# Substitutions in an antibody Fv directed at a phage P1-related protein

Target, phage P1-related protein: MMPKWLPALIINNGYKDWNQYFDDVYRIFERDFVLDKPVYKNIRLGLKKHPEYNGKSATFWHLISEGKIEEERLPCTYRCERITYPKPIIDNSNDKCLKIWIELRKGEKRIHIWYEDENYLVVLAQRGNYILPWTAFYIKEEHRKKKYNKRWNQYKTPS

Starting Fv: VH: QVQLVQSGAEVKKPGASVKVSCKASGYTFTYYSIHWVRQAPGQGLEWMGWIKPYNGKTNYAQKVQGRVTMTADTSTSTAYMDLRSLRSDDTAVYYCARFYDPFGTDVWGQGTTVTVSS VL: DIVMTQTPLSLSVTPGQPASISCKSSQSVIYDEGLASLYWYLQKPGQPPQLLIYEGSNRFSGVPDRFSGSGSGTDFTLKISRVEAEDVGIYYCMQDLMIPFTFGQGTKVEIK

Modelled complex:
Amino acid sequence: MMPKWLPALIINNGYKDWNQYFDDVYRIFERDFVLDKPVYKNIRLGLKKHPEYNGKSATFWHLISEGKIEEERLPCTYRCERITYPKPIIDNSNDKCLKIWIELRKGEKRIHIWYEDENYLVVLAQRGNYILPWTAFYIKEEHRKKKYNKRWNQYKTPS
Amino acid sequence: QVQLVQSGAEVKKPGASVKVSCKASGYTFTYYSIHWVRQAPGQGLEWMGWIKPYNGKTNYAQKVQGRVTMTADTSTSTAYMDLRSLRSDDTAVYYCARFYDPFGTDVWGQGTTVTVSS
Amino acid sequence: DIVMTQTPLSLSVTPGQPASISCKSSQSVIYDEGLASLYWYLQKPGQPPQLLIYEGSNRFSGVPDRFSGSGSGTDFTLKISRVEAEDVGIYYCMQDLMIPFTFGQGTKVEIK
Repeated sequence: MMPKWLPALIINNGYKDWNQYFDDVYRIFERDFVLDKPVYKNIRLGLKKHPEYNGKSATFWHLISEGKIEEERLPCTYRCERITYPKPIIDNSNDKCLKIWIELRKGEKRIHIWYEDENYLVVLAQRGNYILPWTAFYIKEEHRKKKYNKRWNQYKTPS
Repeated sequence: QVQLVQSGAEVKKPGASVKVSCKASGYTFTYYSIHWVRQAPGQGLEWMGWIKPYNGKTNYAQKVQGRVTMTADTSTSTAYMDLRSLRSDDTAVYYCARFYDPFGTDVWGQGTTVTVSS
Repeated sequence: DIVMTQTPLSLSVTPGQPASISCKSSQSVIYDEGLASLYWYLQKPGQPPQLLIYEGSNRFSGVPDRFSGSGSGTDFTLKISRVEAEDVGIYYCMQDLMIPFTFGQGTKVEIK
């Protein structure tokens, strides 16, 4: 059952062209991450701006695109449609439908917020006393979902 | 110009409720949260909580949790703060403010004096 | 809760002389690349607070350049290079990194 706080997807239908759709995807990011920042465990998130591409922050590109090489990243339809998800998921991280754990990655704490029923994972980077939104994944393969559930079971006891 | 205009002063008895309004103009009301801050006579500023007009979500300071309800009417661009079970130490000037990252609370209402006396 | 501690709590200044107000937070209020979730407000008598400084050191629009903010981490300073009569009032620092948002106790600035 979908929680009341989860907004609708932004679907590319009824738009004049891709650029108008993508502009609206970006406006949602601006509303949710620039104008009224997400809150995790009472901490308001910062925003990683650099490197920028086309005047848009690195965080934006990490949220909506796939690829490990920055300049080769391409927008992902599933992630663009779900640009409405990261902020509400972060803001409602204590909801029981969300699975949360922390892993160290290259010496940095990474907070994982796994919404299994929606195939969506939000990742935050914790840097001392402040937190940055890092990336998000749309996870459709069952073996990958099993992998994240295993990690959750392994790490879910907070320190 | 961005403006927040609050309702007038109120005198209440202990145990009553008060509802303060905050009408916004000059900006897109649903894009920014409205924060409530109060100031007892001769005292400093105390954050009470926020409301996000676009989805009605709130966050309340622990000191007023359970006694306060913050609402927003997007059709009139008006935020409300309802404080119940009033006590004498709720006597204060109550401010609404727009929150605009990274500037913080950049625009404040004129304040509403609430006096709670027996 | 992040506790914000201002010193001094009261300050009498000869017109045209500098003034300095300290704000110390109980923990770091840095949120991104050295930027601080720290603000300075002036509340003139009978008025709501007005924003002077955001991100620890950036002047808000319309604020005279005699106001400057500095500091990082847990220690922040507001300076007025030459105090004028219109600068009297109570100055507050505030943090918005962590909920609840918290203010310093205030520093009353008077002309002597």

Binder residues carry the prefix H: (heavy chain) or L: (light chain), target residues carry none, and numbering is sequential along each chain. All structures and binding outcomes were predicted by computation rather than measured.

The site centred on a target stretch running from helical Leu35 through a loop containing Asp36, Lys37, Val39 and Asn42 to Gly46. In the starting model, CDR-L3 lay along Asn42 to Arg44 and formed backbone hydrogen bonds there. Arg44 rested against H:Phe99 and L:Phe101 and made salt bridges with H:Asp101 and L:Asp96, while H:Lys52 paired with Asp36. Each round compared a substitution with the parent sequence, meaning the best design up to that point.

## Round 1: H:N59Q

H:N59Q left predicted binding essentially unchanged. In CDR-H2, H:Asn59 had only grazed Asn42, whereas the longer glutamine reached it with a hydrogen bond. The added bond brought no evident benefit, and the parent sequence was retained.

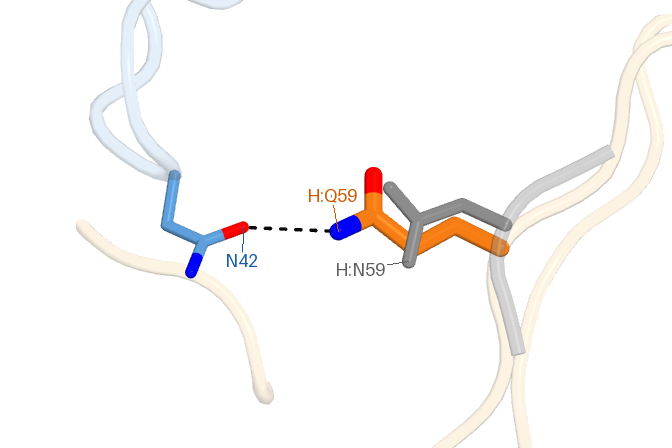
H:N59Q beside Asn42, with the old side chain in gray, the new one in orange and the target in blue. In every panel, a dashed line is a polar contact in that particular model; the text counts only contacts that most of the models share.

## Round 2: L:I30E

L:I30E scored below the parent sequence and was dropped. L:Ile30 in CDR-L1 had made marginal contact with Tyr130, and the glutamate variant could not be placed reliably on the target. A charge may be poorly tolerated where a hydrophobic side chain supported the loop, although no dependable structure was available to check this.

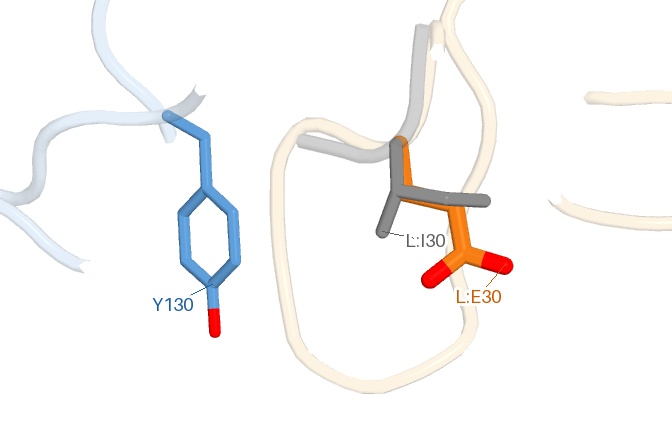
The L:I30E substitution, shown with Tyr130.

## Round 3: H:D101Y

H:D101Y was predicted to destabilize the complex severely. H:Asp101 in CDR-H3 had lain against Leu35 and Lys37, hydrogen-bonded to the Lys37 backbone and formed salt bridges with Lys37 and Arg44. Tyrosine yielded no trustworthy binding geometry, possibly because its ring was too large for this space. Aspartate stayed.

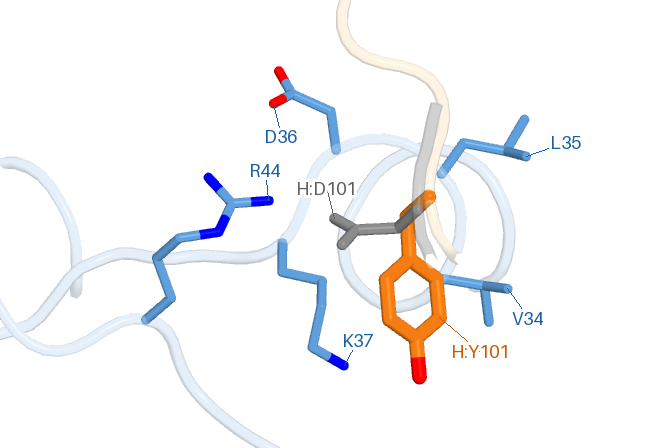
H:D101Y among Val34, Leu35, Asp36, Lys37 and Arg44.

## Round 4: L:D96N

L:D96N was predicted to be harmless, though no improvement, and was not adopted. The neutral amide in CDR-L3 kept the backbone hydrogen bond to Arg44 but gave up the salt bridge. Elsewhere, H:Tyr31 and H:Tyr32 gained contacts with Arg31 and Leu35, while H:Trp50 left Val39 and H:Lys52 lost its pairing with Asp91. The charge therefore seemed dispensable, or its loss was offset by these shifts.

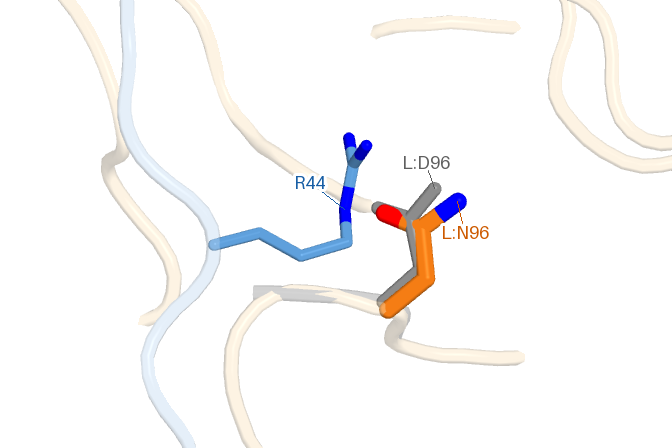
L:D96N next to Arg44.

## Round 5: L:I99M

Predicted binding was sharply reduced by L:I99M. L:Ile99 in CDR-L3 had nestled against Val39 and Asn42 while sharing a main-chain hydrogen bond with Asn42. With methionine, the placement of the Fv became uncertain. The branched isoleucine, which was retained, may hold this segment in register better than a long, flexible side chain can.

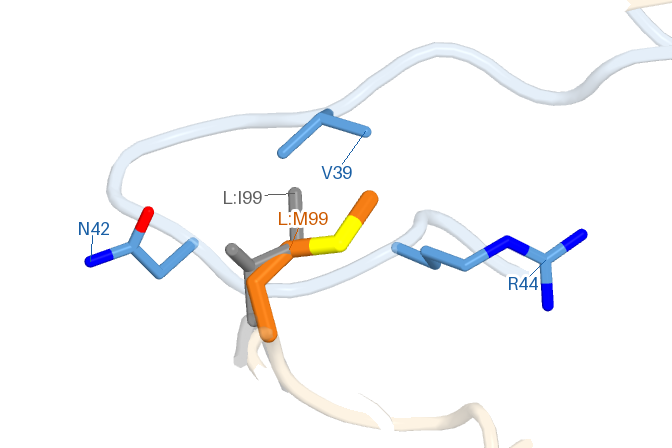
L:I99M with Val39, Asn42 and Arg44.

## Round 6: H:Y31R

H:Y31R scored above the parent sequence and was carried forward. In CDR-H1, tyrosine had brushed Leu35 and Asp36, and arginine made similarly light contact with Glu30 and Leu35. H:Tyr54 gained a hydrogen bond to Asp36, but the H:Trp50–Val39, H:Lys52–Asp91 and H:Lys57–Asn92 interactions disappeared. These contacts did not readily explain the gain. Attraction to the acidic Glu30 was a plausible cause, although no salt bridge formed.

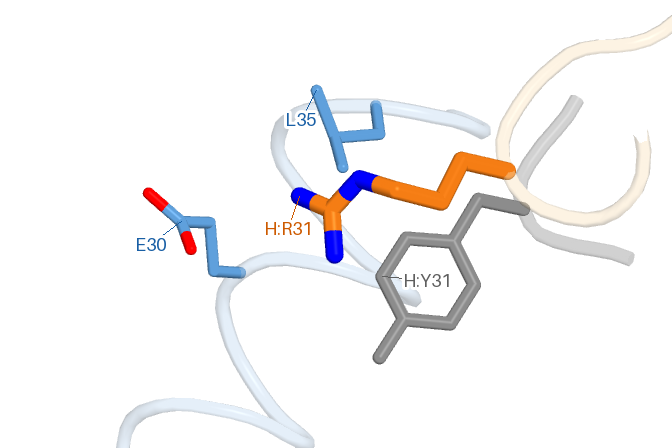
H:Y31R near Glu30 and Leu35.

## Round 7: H:D101N

H:D101N was predicted to stabilize the complex and joined H:Y31R in the parent sequence. Aspartate had contacted Lys37 and formed a salt bridge with Arg44. Asparagine instead hydrogen-bonded to the Val34 backbone, and the H:Tyr54–Asp36 bond was lost. Unlike tyrosine, asparagine preserves the size of aspartate. It can also donate a hydrogen bond and costs less to remove from water, which may have outweighed the lost ion pair.

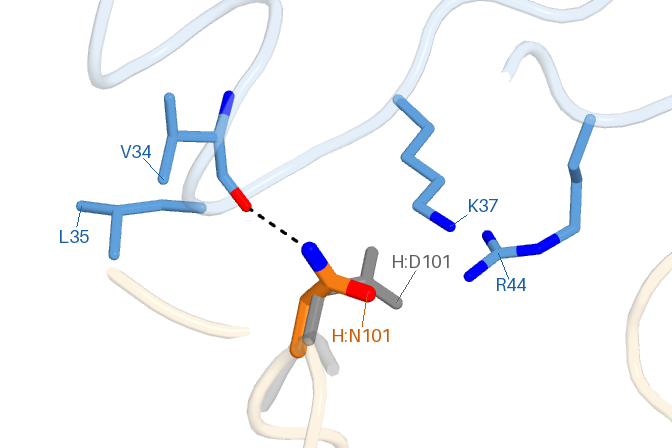
H:D101N with Val34, Leu35, Lys37 and Arg44.

## Round 8: H:R31Y

The reversion H:R31Y reduced predicted binding, so arginine remained. Both side chains only skimmed Leu35, leaving no change in contacts to account for the drop. The result agreed with round 6 and showed that the preference for arginine persisted alongside H:Asn101.

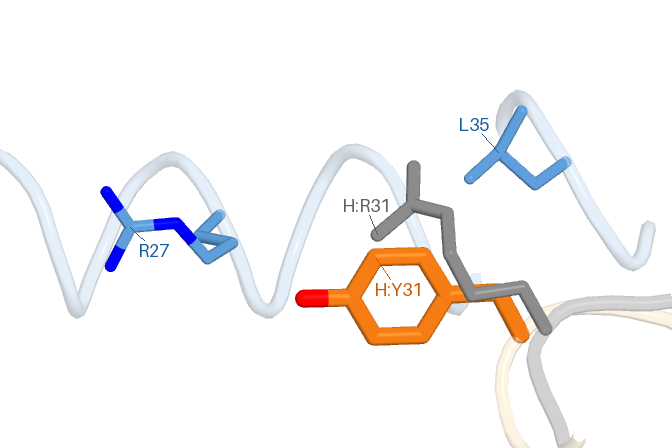
H:R31Y, shown with target residues Arg27 and Leu35.

## Round 9: H:R31K

H:R31K scored about level with the parent sequence, which was kept. Lysine sat more closely against Leu35 than arginine had, and the H:Tyr54–Asp36 hydrogen bond returned. The similar performance of the two basic residues suggested that positive charge mattered more than the particular group carrying it.

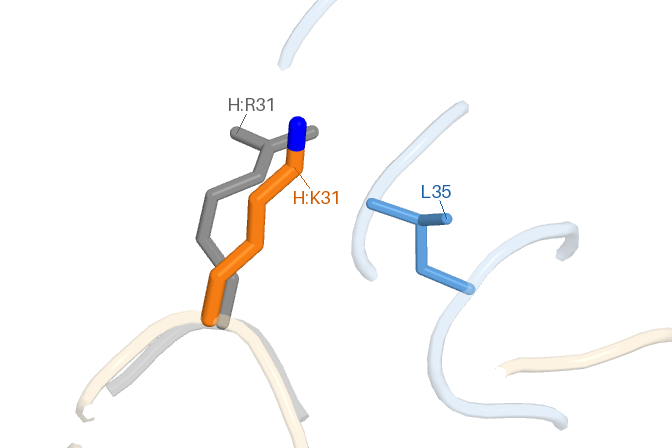
H:R31K beside Leu35.

## Round 10: H:R31I

H:R31I was predicted to be harmful and was discarded. The short, uncharged isoleucine made no consistent contact with the target, whereas arginine had just reached Leu35. The H:Tyr54–Asp36 bond appeared here as it had with lysine, so that bond did not track the outcome. Loss of charge or reach was a likelier explanation.

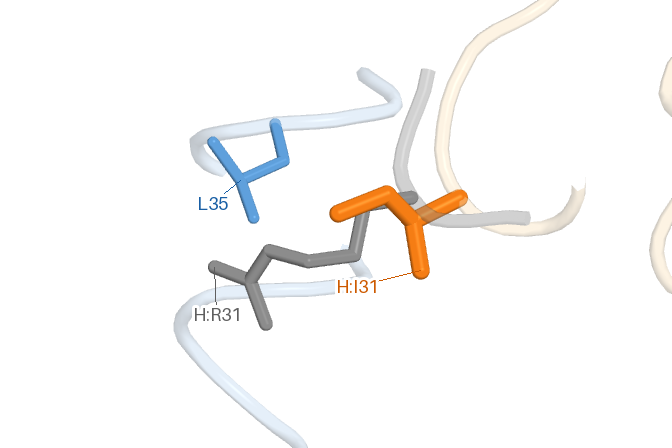
The H:R31I substitution, shown with Leu35.

## Round 11: L:S28L

With L:S28L, predicted binding improved, and the variant became the parent sequence. Serine and leucine both lay against Asn129 from CDR-L1, but leucine offers more nonpolar surface. In addition, L:Tyr31 gained a hydrogen bond to the Arg44 backbone and contact with Leu45, and H:Trp50 returned to Val39. The larger side chain may have seated CDR-L1 more snugly on the target loop.

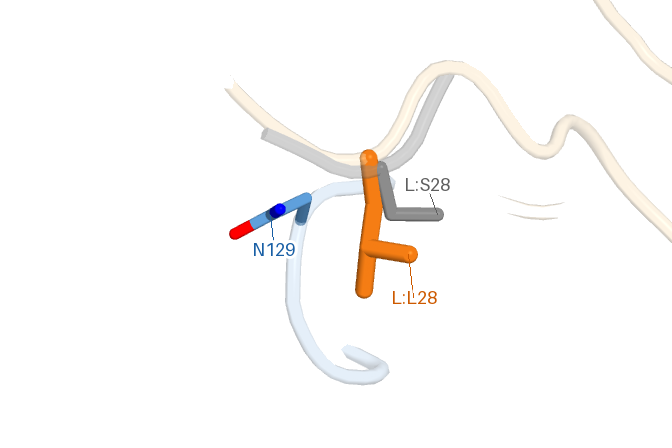
L:S28L next to Asn129.

## Round 12: L:E33P

L:E33P was predicted to destabilize the complex and was not kept. L:Glu33 in CDR-L1 had been loosely associated with Lys49 and His50. Proline instead settled against Tyr130, as did L:Ile30, while L:Tyr31 lost its hold on the Arg44 backbone and Leu45. The constrained proline backbone may have reshaped the loop, and removing a negative charge near Lys49 could also have contributed.

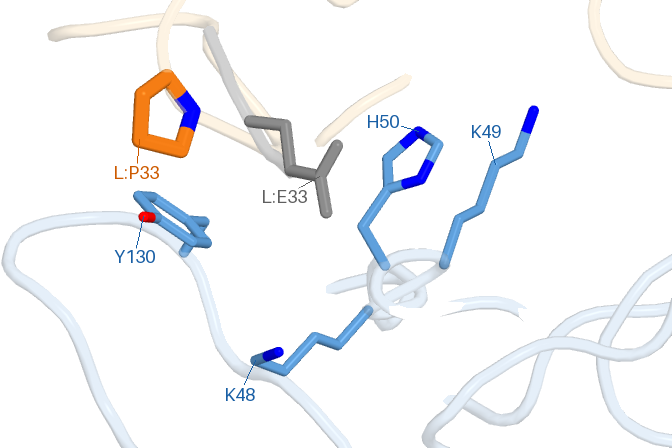
L:E33P with Lys48, Lys49, His50 and Tyr130.

## Round 13: H:N101D

The reversion H:N101D scored below the parent sequence. Asparagine had rested on Leu35 in this background, and aspartate kept that contact while adding Lys37 and the Arg44 salt bridge. H:Lys52 also paired with Asp91 again, but L:Tyr31 withdrew from the Arg44 backbone and Leu45. As in round 7, the neutral amide was favored despite making no ion pair, and it was retained.

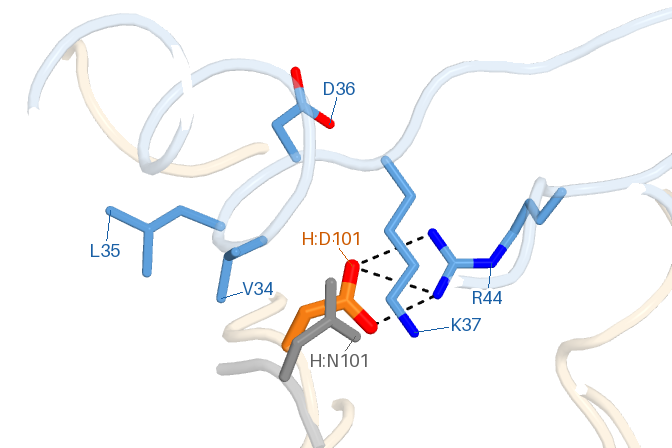
H:N101D among Val34, Leu35, Asp36, Lys37 and Arg44.

## Round 14: L:L97V

L:L97V scored far below the parent sequence and was rejected. Both residues made the same main-chain hydrogen bond from CDR-L3 to Arg44, so the contacts left this large effect unexplained. Valine is shorter and branches closer to the backbone, and it may have strained the loop or weakened its internal packing.

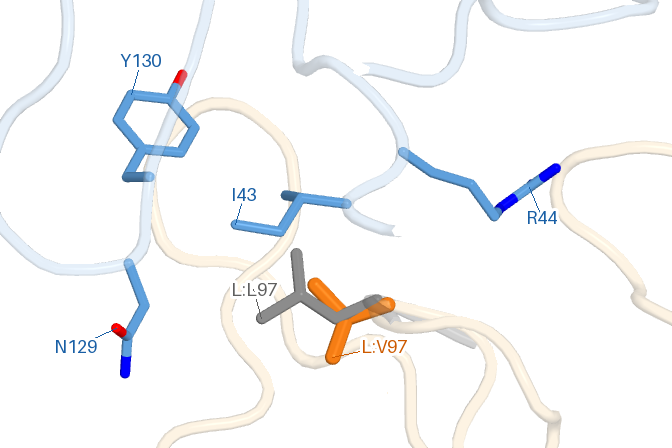
L:L97V with Ile43, Arg44, Asn129 and Tyr130.

## Round 15: L:F101L

Predicted binding was reduced with L:F101L, and phenylalanine stayed. The CDR-L3 ring had pressed against Arg44, which leucine scarcely reached. New contacts from H:Tyr32 and H:Tyr100 to Leu35, and from L:Ile99 to Arg44, did not compensate. An aromatic face probably suits arginine here because it permits a cation–π interaction that leucine cannot supply.

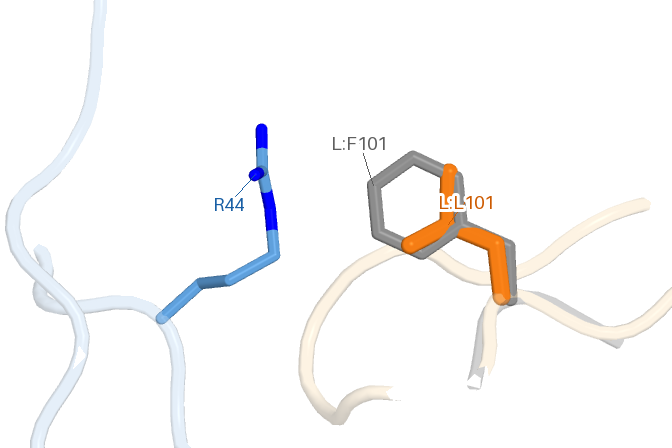
L:F101L beside Arg44.

## Round 16: H:R31Q

H:R31Q was predicted to be harmful and was set aside. Arginine had lightly touched Glu30 and Leu35, whereas glutamine found no lasting partner on the target. L:Tyr31 also lost its interactions with the Arg44 backbone and Leu45. Because glutamine is fairly long and polar but neutral, the result supported charge as the useful property at this position.

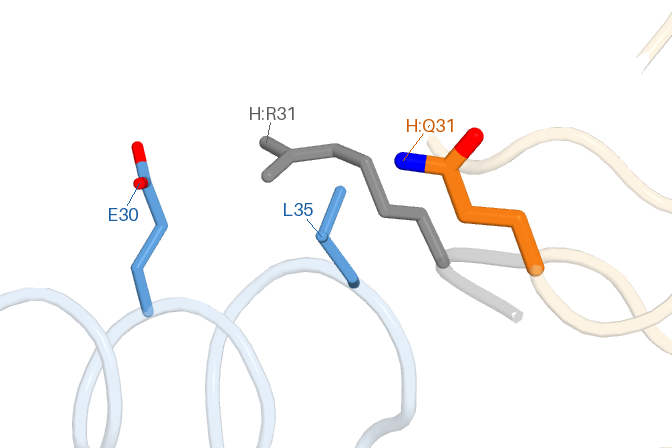
H:R31Q near Glu30 and Leu35.

## The resulting design

The best design was H:Y31R + H:D101N + L:S28L. It scored far above the starting Fv, and its interface was modelled with confidence.

Final Fv: VH: QVQLVQSGAEVKKPGASVKVSCKASGYTFTRYSIHWVRQAPGQGLEWMGWIKPYNGKTNYAQKVQGRVTMTADTSTSTAYMDLRSLRSDDTAVYYCARFYNPFGTDVWGQGTTVTVSS VL: DIVMTQTPLSLSVTPGQPASISCKSSQLVIYDEGLASLYWYLQKPGQPPQLLIYEGSNRFSGVPDRFSGSGSGTDFTLKISRVEAEDVGIYYCMQDLMIPFTFGQGTKVEIK

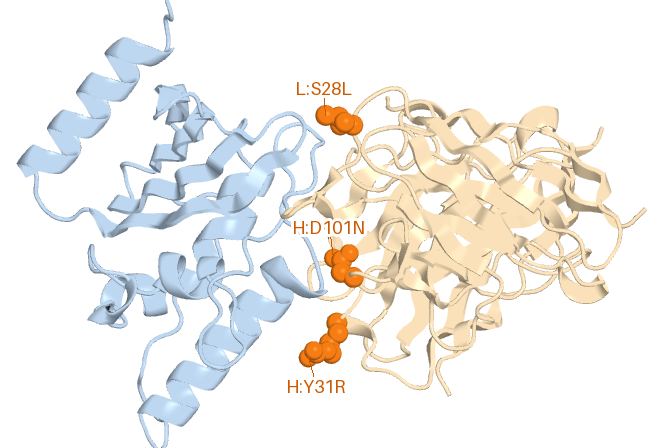
The whole final complex, with the target in pale blue, the binder in pale orange and side chains that differ from the start as orange spheres.

## What this target wants from a binder

The predictions favored an interface built around Arg44 and the loop preceding it. CDR-L3 supplied backbone hydrogen bonds through L:Asp96, L:Leu97 and L:Ile99, with leucine and isoleucine strongly preferred over the similar hydrophobic residues tried. An aromatic ring was favored at L:Phe101, which met Arg44 together with H:Phe99, whereas L:Asp96 tolerated a neutral amide. H:Trp50 on Val39, H:Lys52 on Asp36 and L:Tyr31 along Arg44 to Gly46 also lined the interface, although they were never varied.

Around this core, the models preferred a small, neutral amide at H:101 near Val34 and Leu35, arginine or lysine at H:31 near Glu30, and leucine over serine at L:28 against Asn129. They argued against tyrosine or aspartate at H:101, uncharged residues at H:31, glutamate at L:30, proline at L:33 and leucine at L:101. They also weighed heavily against the seemingly conservative valine at L:97 and methionine at L:99, where side-chain shape appeared to matter beyond hydrophobicity alone.